# Mutations in a nanobody directed at a bacterial DUF3768 domain-containing protein

Target sequence: MAQPAQASCLSAEQSRAGEIARLNDAARAGTLANSRMVFTRNLVDLLAGDADDAAIAQVRQFQNQAALLRLVRETPIDPGNDPNGERDFGVVTFLDRKIFWKVDVYENDGTFEWGAEAPWDEQTSYRVVTVMLATDY

Starting nanobody, numbered sequentially along the chain: QVQLVESGGGLVQAGGSLRLSCAASGSTFGIIIMGWYRQAPGKQRDFLAVITSKGVSKYADSVKGRFTISRDNAKNTAYLQMNSLKVEDTAVYYCAAIERGDGLDLYWGQGTQVTVSS

Here is the predicted structure of the unmutated complex.
Amino acid sequence: MAQPAQASCLSAEQSRAGEIARLNDAARAGTLANSRMVFTRNLVDLLAGDADDAAIAQVRQFQNQAALLRLVRETPIDPGNDPNGERDFGVVTFLDRKIFWKVDVYENDGTFEWGAEAPWDEQTSYRVVTVMLATDY
Amino acid sequence: QVQLVESGGGLVQAGGSLRLSCAASGSTFGIIIMGWYRQAPGKQRDFLAVITSKGVSKYADSVKGRFTISRDNAKNTAYLQMNSLKVEDTAVYYCAAIERGDGLDLYWGQGTQVTVSS
């Protein structure tokens, strides 16, 4: 007995997961308008290094941040960390440390306190990409 | 939140010059670093230049000597003076700002197109 409505629902869920993954990719790449990136303080300290001069530390941090973000973009996501295919979490090694990144999706309502009702909808959702030391997780 | 608006992009012949501006608005008190990236068609977004609030700057090797970053802290505005432009400089140019808070927040502008024709 055919179940066209059930098959249609599964296809819609697969299409939604695909659109969520596309938006997560764009957020990770820095090309999504309704998004921002956050670096945890412990990660920032690693990226800045041990310079006594604050301006030198800031430049080093910015340069390492650029190198790290390139690695975040280019490192394949372990399928074991992506059971839903949404590409919202990954692991890289940088400066001999394990680094996690994740995407959290909120209602695009200015508060960013509530999970998005429709994370596949670019206009009503807002993404925060958090990059952190594994020990911050 | 911080909003970044780039301006000054456009069409220019090879060998020419353009000056990009990036104005930060909103809650700009904590901005410590401003910089520029670019993304050519089919390529990843690449670092170009960075400047701190104390005026310390650094450049990617590909633009060193041709591009100059500066900033006006009172206006929360960064500038990118681009000289001796080449066809391979064609890209969307993005301003970035880093705000210190609990951690660091990275903000991107919407981008401004620079097209260099031969």
């Amino acid at each position: 007995m055919a179940q066209p409505a059930q098959a249609s629902c599964l296809s819609a869920e697969q299409s939604r997961a695909g659109e969520i993954a596309r938006l997560n990719d764009a957020a990770r790449a820095g090309t999504l308008a309704n998004s921002r990136m956050v670096f945890t303080r412990n990660l920032v300290d690693l990226l800045a290094g041990d310079a006594d001069d604050a301006a030198i530390a800031q430049v080093r941090q910015f340069q390492n941040q650029a190198a790290l973000l390139r690695l975040v973009r280019e490192t394949p996501i372990d399928p074991g960390n992506d059971p839903n295919g949404e590409r919202d979490f990954g692991v890289v090694t940088f400066l001999d440390r394990k680094i996690f990144w994740k995407v959290d999706v909120y209602e695009n309502d200015g508060t960013f306190e509530w999970g998005a009702e429709a994370p596949w909808d670019e206009q009503t959702s807002y993404r925060v990409v958090t990059v952190m030391l594994a020990t911050d997780y | 939140q911080v909003q970044l608006v780039e301006s000054g992009g456009g069409l220019v012949q090879a060998g020419g010059s353009l000056r990009l501006s990036c104005a930060a608005s909103g809650s700009t008190f904590g901005i410590i670093i401003m910089g520029w990236y670019r993304q050519a068609p089919g390529k990843q977004r690449d670092f170009l230049a960075v400047i701190t609030s104390k005026g310390v700057s650094k450049y990617a090797d590909s633009v060193k000597g041709r591009f100059t970053i500066s900033r006006d802290n009172a206006k929360n505005t960064a500038y990118l003076q681009m000289n001796s432009l080449k066809v391979e400089d064609t890209a969307v140019y993005y301003c970035a700002a880093i705000e210190r808070g609990d951690g660091l927040d990275l903000y991107w502008g919407q981008g401004t197109q620079v097209t260099v024709s031969s």

All structures and binding effects described here were computed, and none should be taken as an experimental finding.

## Leucine 106 to isoleucine

The starting nanobody was the initial reference, the best design so far. Its Leu106, in CDR3, formed a backbone hydrogen bond with target strand residue Met37 and lay against Met37 and Phe39. The predicted outcome of introducing isoleucine was a loss of binding. The candidate could not be placed reliably, but branching so near the backbone may have suited this site poorly.

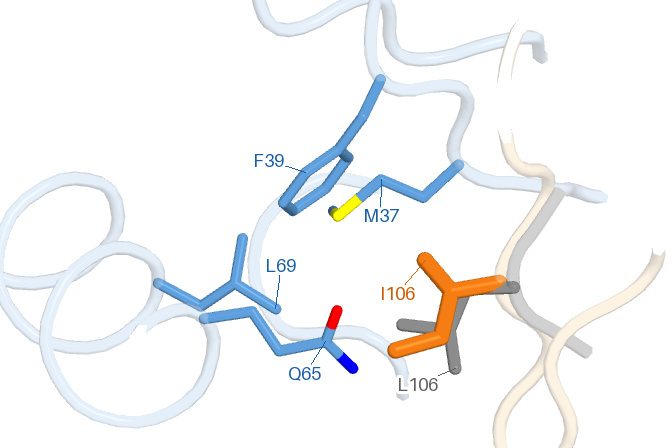
Leucine 106 to isoleucine near target Met37 and Phe39, with the old side chain gray, the new one orange and target residues blue. Here and below, any dashes link polar atoms that lie close in one sampled model; the text counts only contacts that most of the models share.

## Valine 50 to isoleucine

Val50, in CDR2, rested against Phe62 on a target helix. Isoleucine made the nanobody bind no differently in the model, and the reference was retained. Ile50 still met Phe62, suggesting that valine already sufficed. Binder Asp102 also gained a salt bridge to target Arg41, without evident benefit.

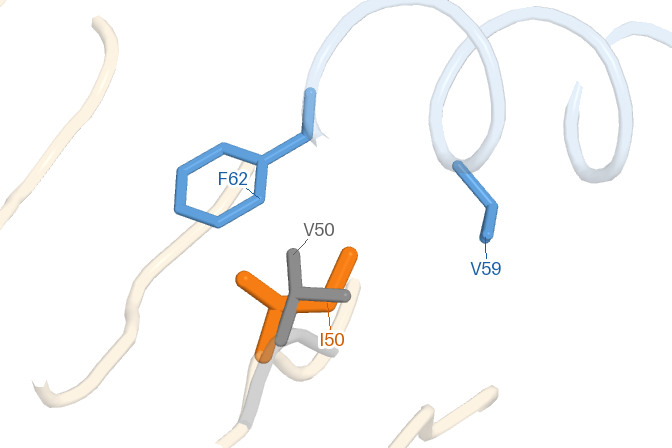
Valine 50 to isoleucine beside target Val59 and Phe62.

## Isoleucine 33 to leucine, threonine 52 to tyrosine, isoleucine 98 to threonine and leucine 106 to isoleucine

Ile33 (CDR1) and Ile98 (CDR3) both contacted target Phe62, with Ile33 also reaching Gln58. Thr52 (CDR2) grazed the same helix, while Leu106 paired with the strand. This mutant was expected to bind less avidly than the reference and yielded no dependable complex. Ile106, already unfavorable alone, could have accounted for the loss.

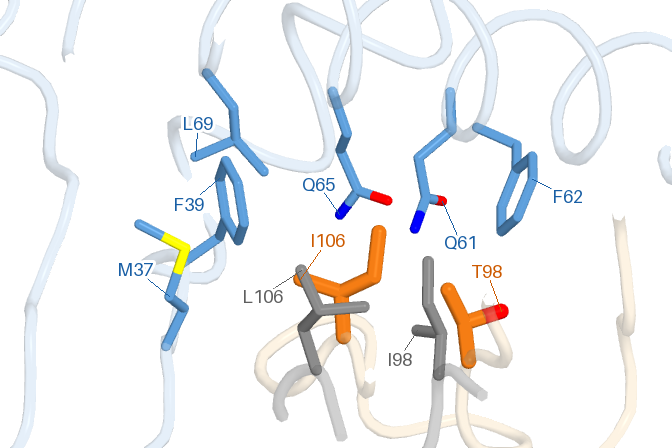
Leucine 106 to isoleucine and isoleucine 98 to threonine near target Met37, Phe39 and Phe62.

## Tyrosine 107 to serine

Tyr107, in CDR3, only brushed target Arg36. Serine was judged detrimental to predicted binding, and the arrangement of the complex became uncertain. So light a contact hardly explained the result, although the ring may have supported the loop's conformation.

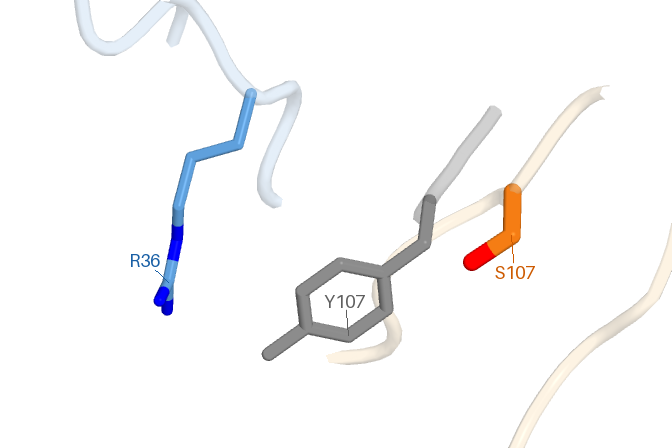
Tyrosine 107 to serine beside target Arg36.

## Glycine 103 to tyrosine

Gly103, in CDR3, lay at the edge of contact with target Phe39 and Arg41. Tyrosine weakened predicted binding, leaving no trustworthy binding geometry. The loop may have needed glycine's flexibility or small size to approach the strand.

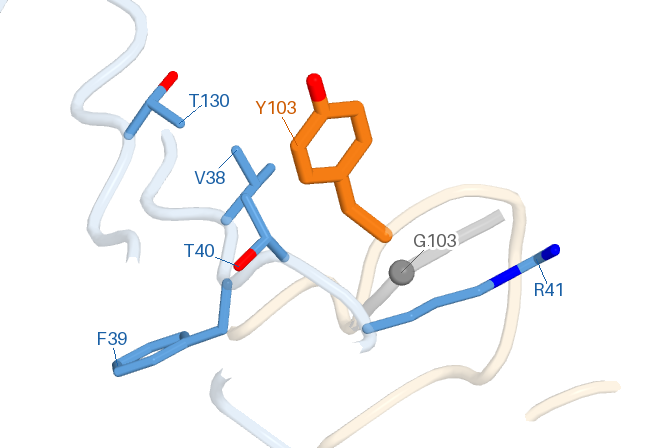
Glycine 103 to tyrosine near target Phe39, Thr40 and Arg41.

## Lysine 54 to phenylalanine, valine 56 to isoleucine, leucine 104 to tryptophan and aspartate 105 to phenylalanine

In CDR2, Lys54 had no lasting contact, while Val56 met target Ala55 and Val59. In CDR3, Leu104 hydrogen-bonded to the backbone of target Phe39 and touched Val44 and Gln61, and Asp105 skimmed strand residues Arg36 to Val38. The combination registered as a likely loss of affinity. No reliable complex emerged. Adjacent bulky rings might have crowded the strand, but no mutation was isolated.

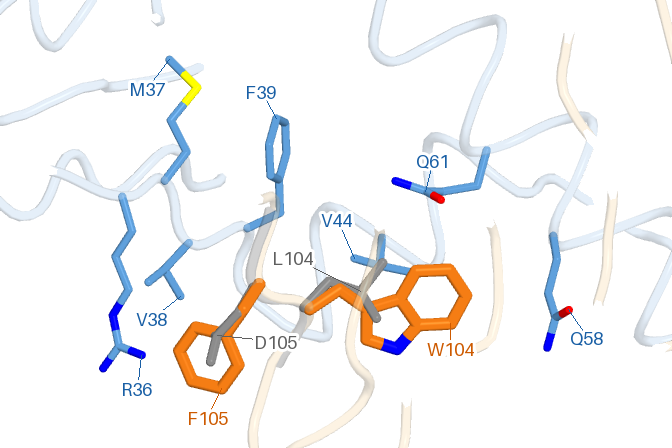
Leucine 104 to tryptophan and aspartate 105 to phenylalanine near target Arg36, Val38, Phe39 and Val44.

## Isoleucine 32 to leucine, lysine 54 to glutamate, isoleucine 98 to arginine and leucine 106 to arginine

Ile32 (CDR1) lightly touched target Gln58, and Lys54 had no steady partner. Ile98 and Leu106 covered target Phe62 and the Met37–Phe39 patch, respectively. The computed outcome was a loss of binding, with no secure placement. Burying charged arginines against these nonpolar residues was a plausible, though unseparated, cause.

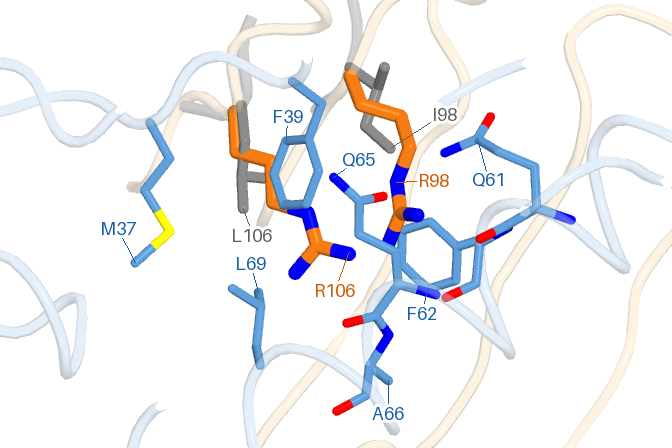
Leucine 106 to arginine and isoleucine 98 to arginine, overlaid on the earlier design's pose near target Met37, Phe39 and Phe62.

## Tyrosine 107 to phenylalanine

This mutation removed the hydroxyl from the ring that brushed target Arg36. It made essentially no difference to modelled binding, and the reference stood. Phe107 settled against Arg36. Taken with the serine result, this suggested that the ring mattered and the hydroxyl was dispensable.

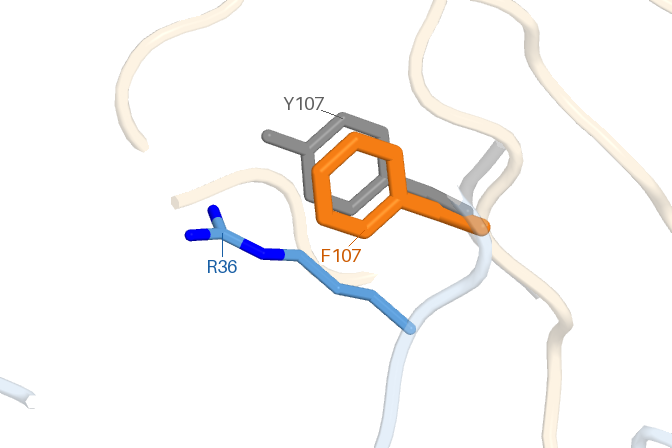
Tyrosine 107 to phenylalanine beside target Arg36.

## Aspartate 105 to lysine

Asp105 had only marginal contact with target Arg36, Met37 and Val38. The lysine mutant was expected to bind less avidly than the reference. Its position on the target was unresolved, but repulsion between lysine and Arg36 offered a reasonable explanation.

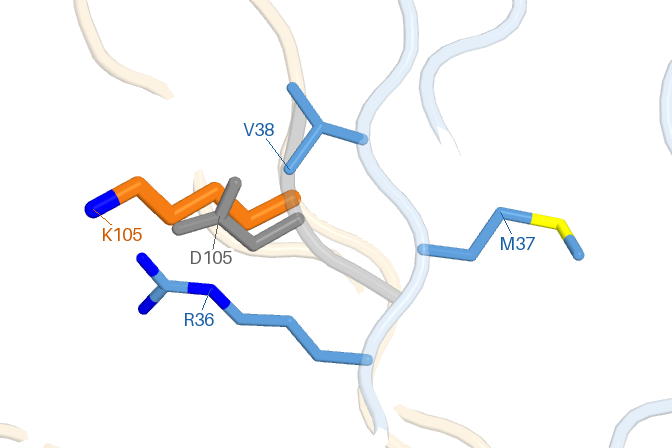
Aspartate 105 to lysine near target Arg36, Met37 and Val38.

## Isoleucine 33 to leucine, threonine 52 to serine, arginine 100 to serine and glycine 101 to glutamine

Ile33 lay against target Gln58 and Phe62, and Thr52 grazed Ala55, Gln58 and Val59. Arg100 and Gly101, in CDR3, had no persistent partners. The set was judged neutral for predicted binding and was not adopted. Leu33 additionally reached Val59, Ser52 met Ala55, and the CDR3 pair remained free. Framework Gln44 gained a hydrogen bond to target Arg70. These positions appeared tolerant, although opposing effects could have cancelled.

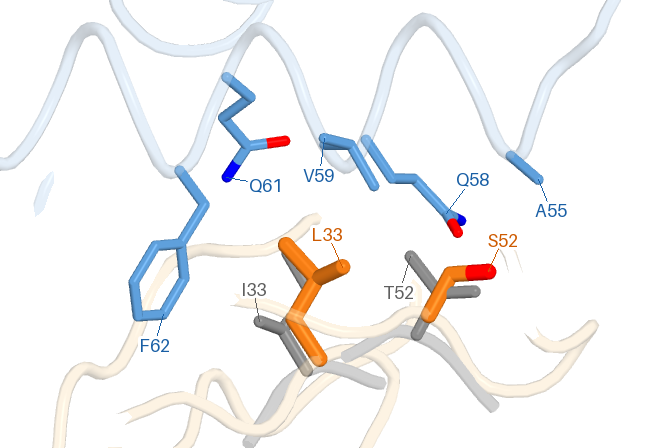
Isoleucine 33 to leucine and threonine 52 to serine near target Ala55, Gln58, Val59 and Phe62.

## Lysine 58 to threonine

Lys58, in CDR2, lay across target Val59 and Gln63. Threonine left predicted binding much as it was, so the reference was unchanged. Thr58 kept both contacts, implying that neither length nor charge was essential. The salt bridge from binder Asp102 to target Arg41 reappeared.

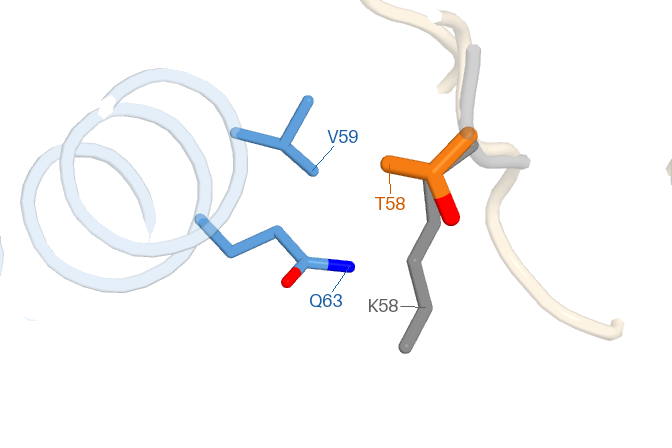
Lysine 58 to threonine beside target Val59 and Gln63.

## Leucine 106 to serine

Leu106 still sat against target Met37 and Phe39. Serine registered as a likely loss of affinity, and no convincing complex formed. A small polar side chain probably left this hydrophobic surface uncovered.

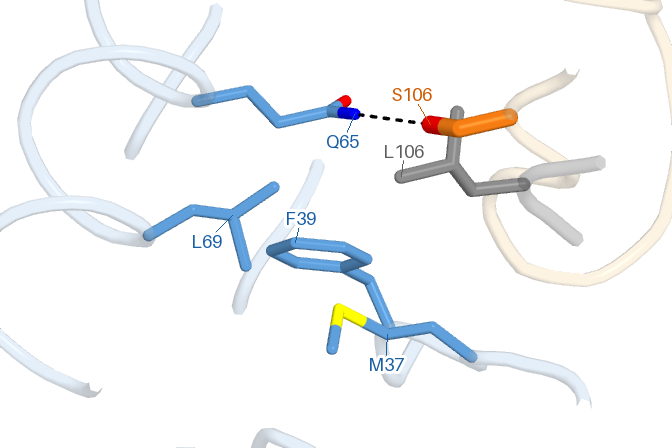
Leucine 106 to serine near target Met37 and Phe39.

## Leucine 104 to tyrosine

Leu104 paired with the backbone of target Phe39 and contacted Val44 and Gln61. The predicted outcome of introducing tyrosine was a large gain in binding, and this candidate became the reference. Tyr104 preserved the backbone bond and lay against Arg41 and Val44, while binder Ile32 closed onto target Gln58. The flat ring probably covered the arginine side chain better than leucine had, possibly with a cation–π contribution.

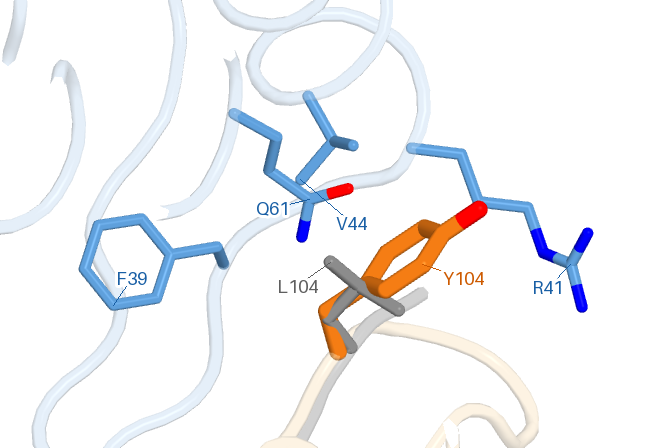
Leucine 104 to tyrosine among target Phe39, Arg41, Val44 and Gln61.

## Glycine 35 to asparagine, isoleucine 98 to leucine, arginine 100 to serine and tyrosine 104 to leucine

Gly35 (CDR1) grazed target Phe62, which Ile98 contacted more fully. Arg100 now sat near the like-charged target Arg41, against which Tyr104 rested. These mutations made the nanobody bind far worse in the model and were discarded.

Asn35 met Phe62, Leu98 shifted to Gln65, Ser100 had no steady partner, and Leu104 returned to Val44 and Gln61. Binder Tyr37 lost target Phe62 and Ala66, and Ile32 lost Gln58. Removal of Tyr104 probably explained much of the decline, although disturbance around Phe62 may have contributed.

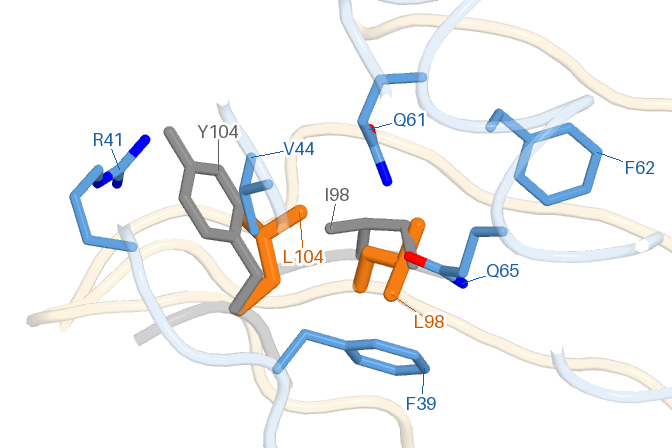
Tyrosine 104 to leucine and isoleucine 98 to leucine near target Arg41, Val44, Phe62 and Gln65.

## Aspartate 105 to glutamine

In the Tyr104 reference, Asp105 still only skimmed the target strand. The glutamine mutant was expected to bind more avidly and became the new reference. Gln105 hydrogen-bonded to target Arg36 and lay along Arg36 and Val38. Its longer, neutral side chain apparently engaged the strand without the repulsion suspected for lysine.

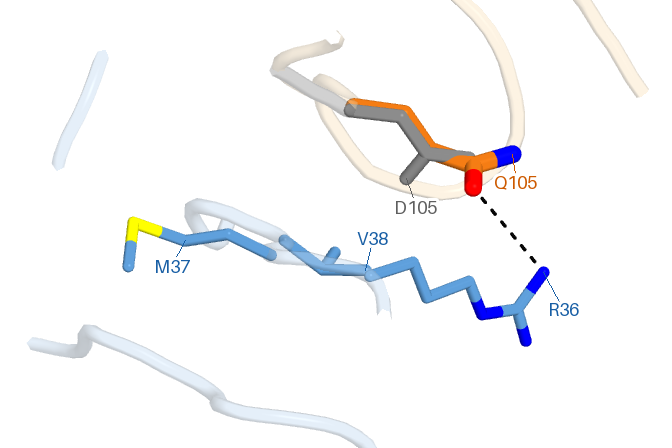
Aspartate 105 to glutamine beside target Arg36, Met37 and Val38.

## Isoleucine 32 to leucine, serine 53 to leucine, glutamine 105 to valine and leucine 106 to phenylalanine

Ile32 touched target Gln58, whereas Ser53 (CDR2) had no stable contact. Gln105 bonded to target Arg36, and Leu106 paired with Met37 while resting on Phe39. The combination was judged beneficial for predicted binding, and all its mutations were carried forward.

Phe106 kept the backbone bond and reached Phe62, Gln65, Ala66 and Leu69 on the target helix. Leu32 retained Gln58, which Leu53 just brushed, while Val105 gave up the Arg36 bond. In the framework, Gln1 gained hydrogen bonds to target Ser35 and Tyr126, and Gln44 bonded to target Arg70. Binder Asp46 lost its salt bridge to Arg70, Lys58 left target Gln63, and Trp108 left target Gly30. Bridging of strand and helix by Phe106 was an attractive explanation, but that mutation was never tested alone.

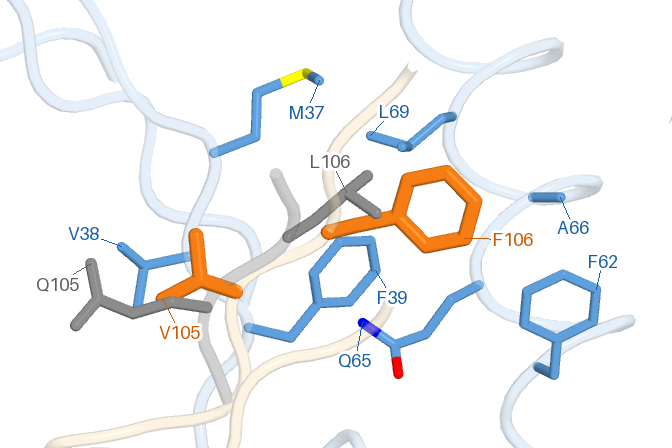
Leucine 106 to phenylalanine and glutamine 105 to valine near target Met37, Val38, Phe62, Gln65, Ala66 and Leu69.

## The final design and the preferences of the target

The best design carried Leu32, Leu53, Tyr104, Val105 and Phe106. It was predicted to bind far better than the starting nanobody, with a confidently modelled interface.

Final sequence: QVQLVESGGGLVQAGGSLRLSCAASGSTFGILIMGWYRQAPGKQRDFLAVITLKGVSKYADSVKGRFTISRDNAKNTAYLQMNSLKVEDTAVYYCAAIERGDGYVFYWGQGTQVTVSS

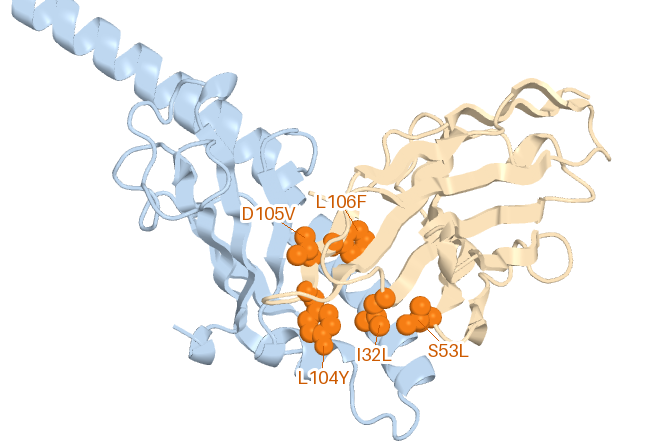
The final complex, with the target pale blue, the binder pale orange and side chains differing from the start shown as orange spheres.

The predictions favored a CDR3 whose backbone at positions 104 and 106 paired with target Phe39 and Met37. Tyrosine at 104, against target Arg41 and Val44, gave the clearest gain. Position 106 appeared to need a sizeable hydrophobic residue, either leucine or, in the best combination, phenylalanine. Glutamine improved on aspartate at 105, where valine was also accommodated, and position 107 favored an aromatic ring. Around target Phe62, the models retained a nonpolar cradle of binder Ile33, Tyr37, Phe47, Val50 and Ile98, with some latitude at 33 and 50.

The predictions argued against tyrosine in place of Gly103, lysine at 105, isoleucine or serine at 106, and serine at 107. Arginines at 98 and 106 and tryptophan at 104 remained suspect, having appeared only in unfavorable combinations.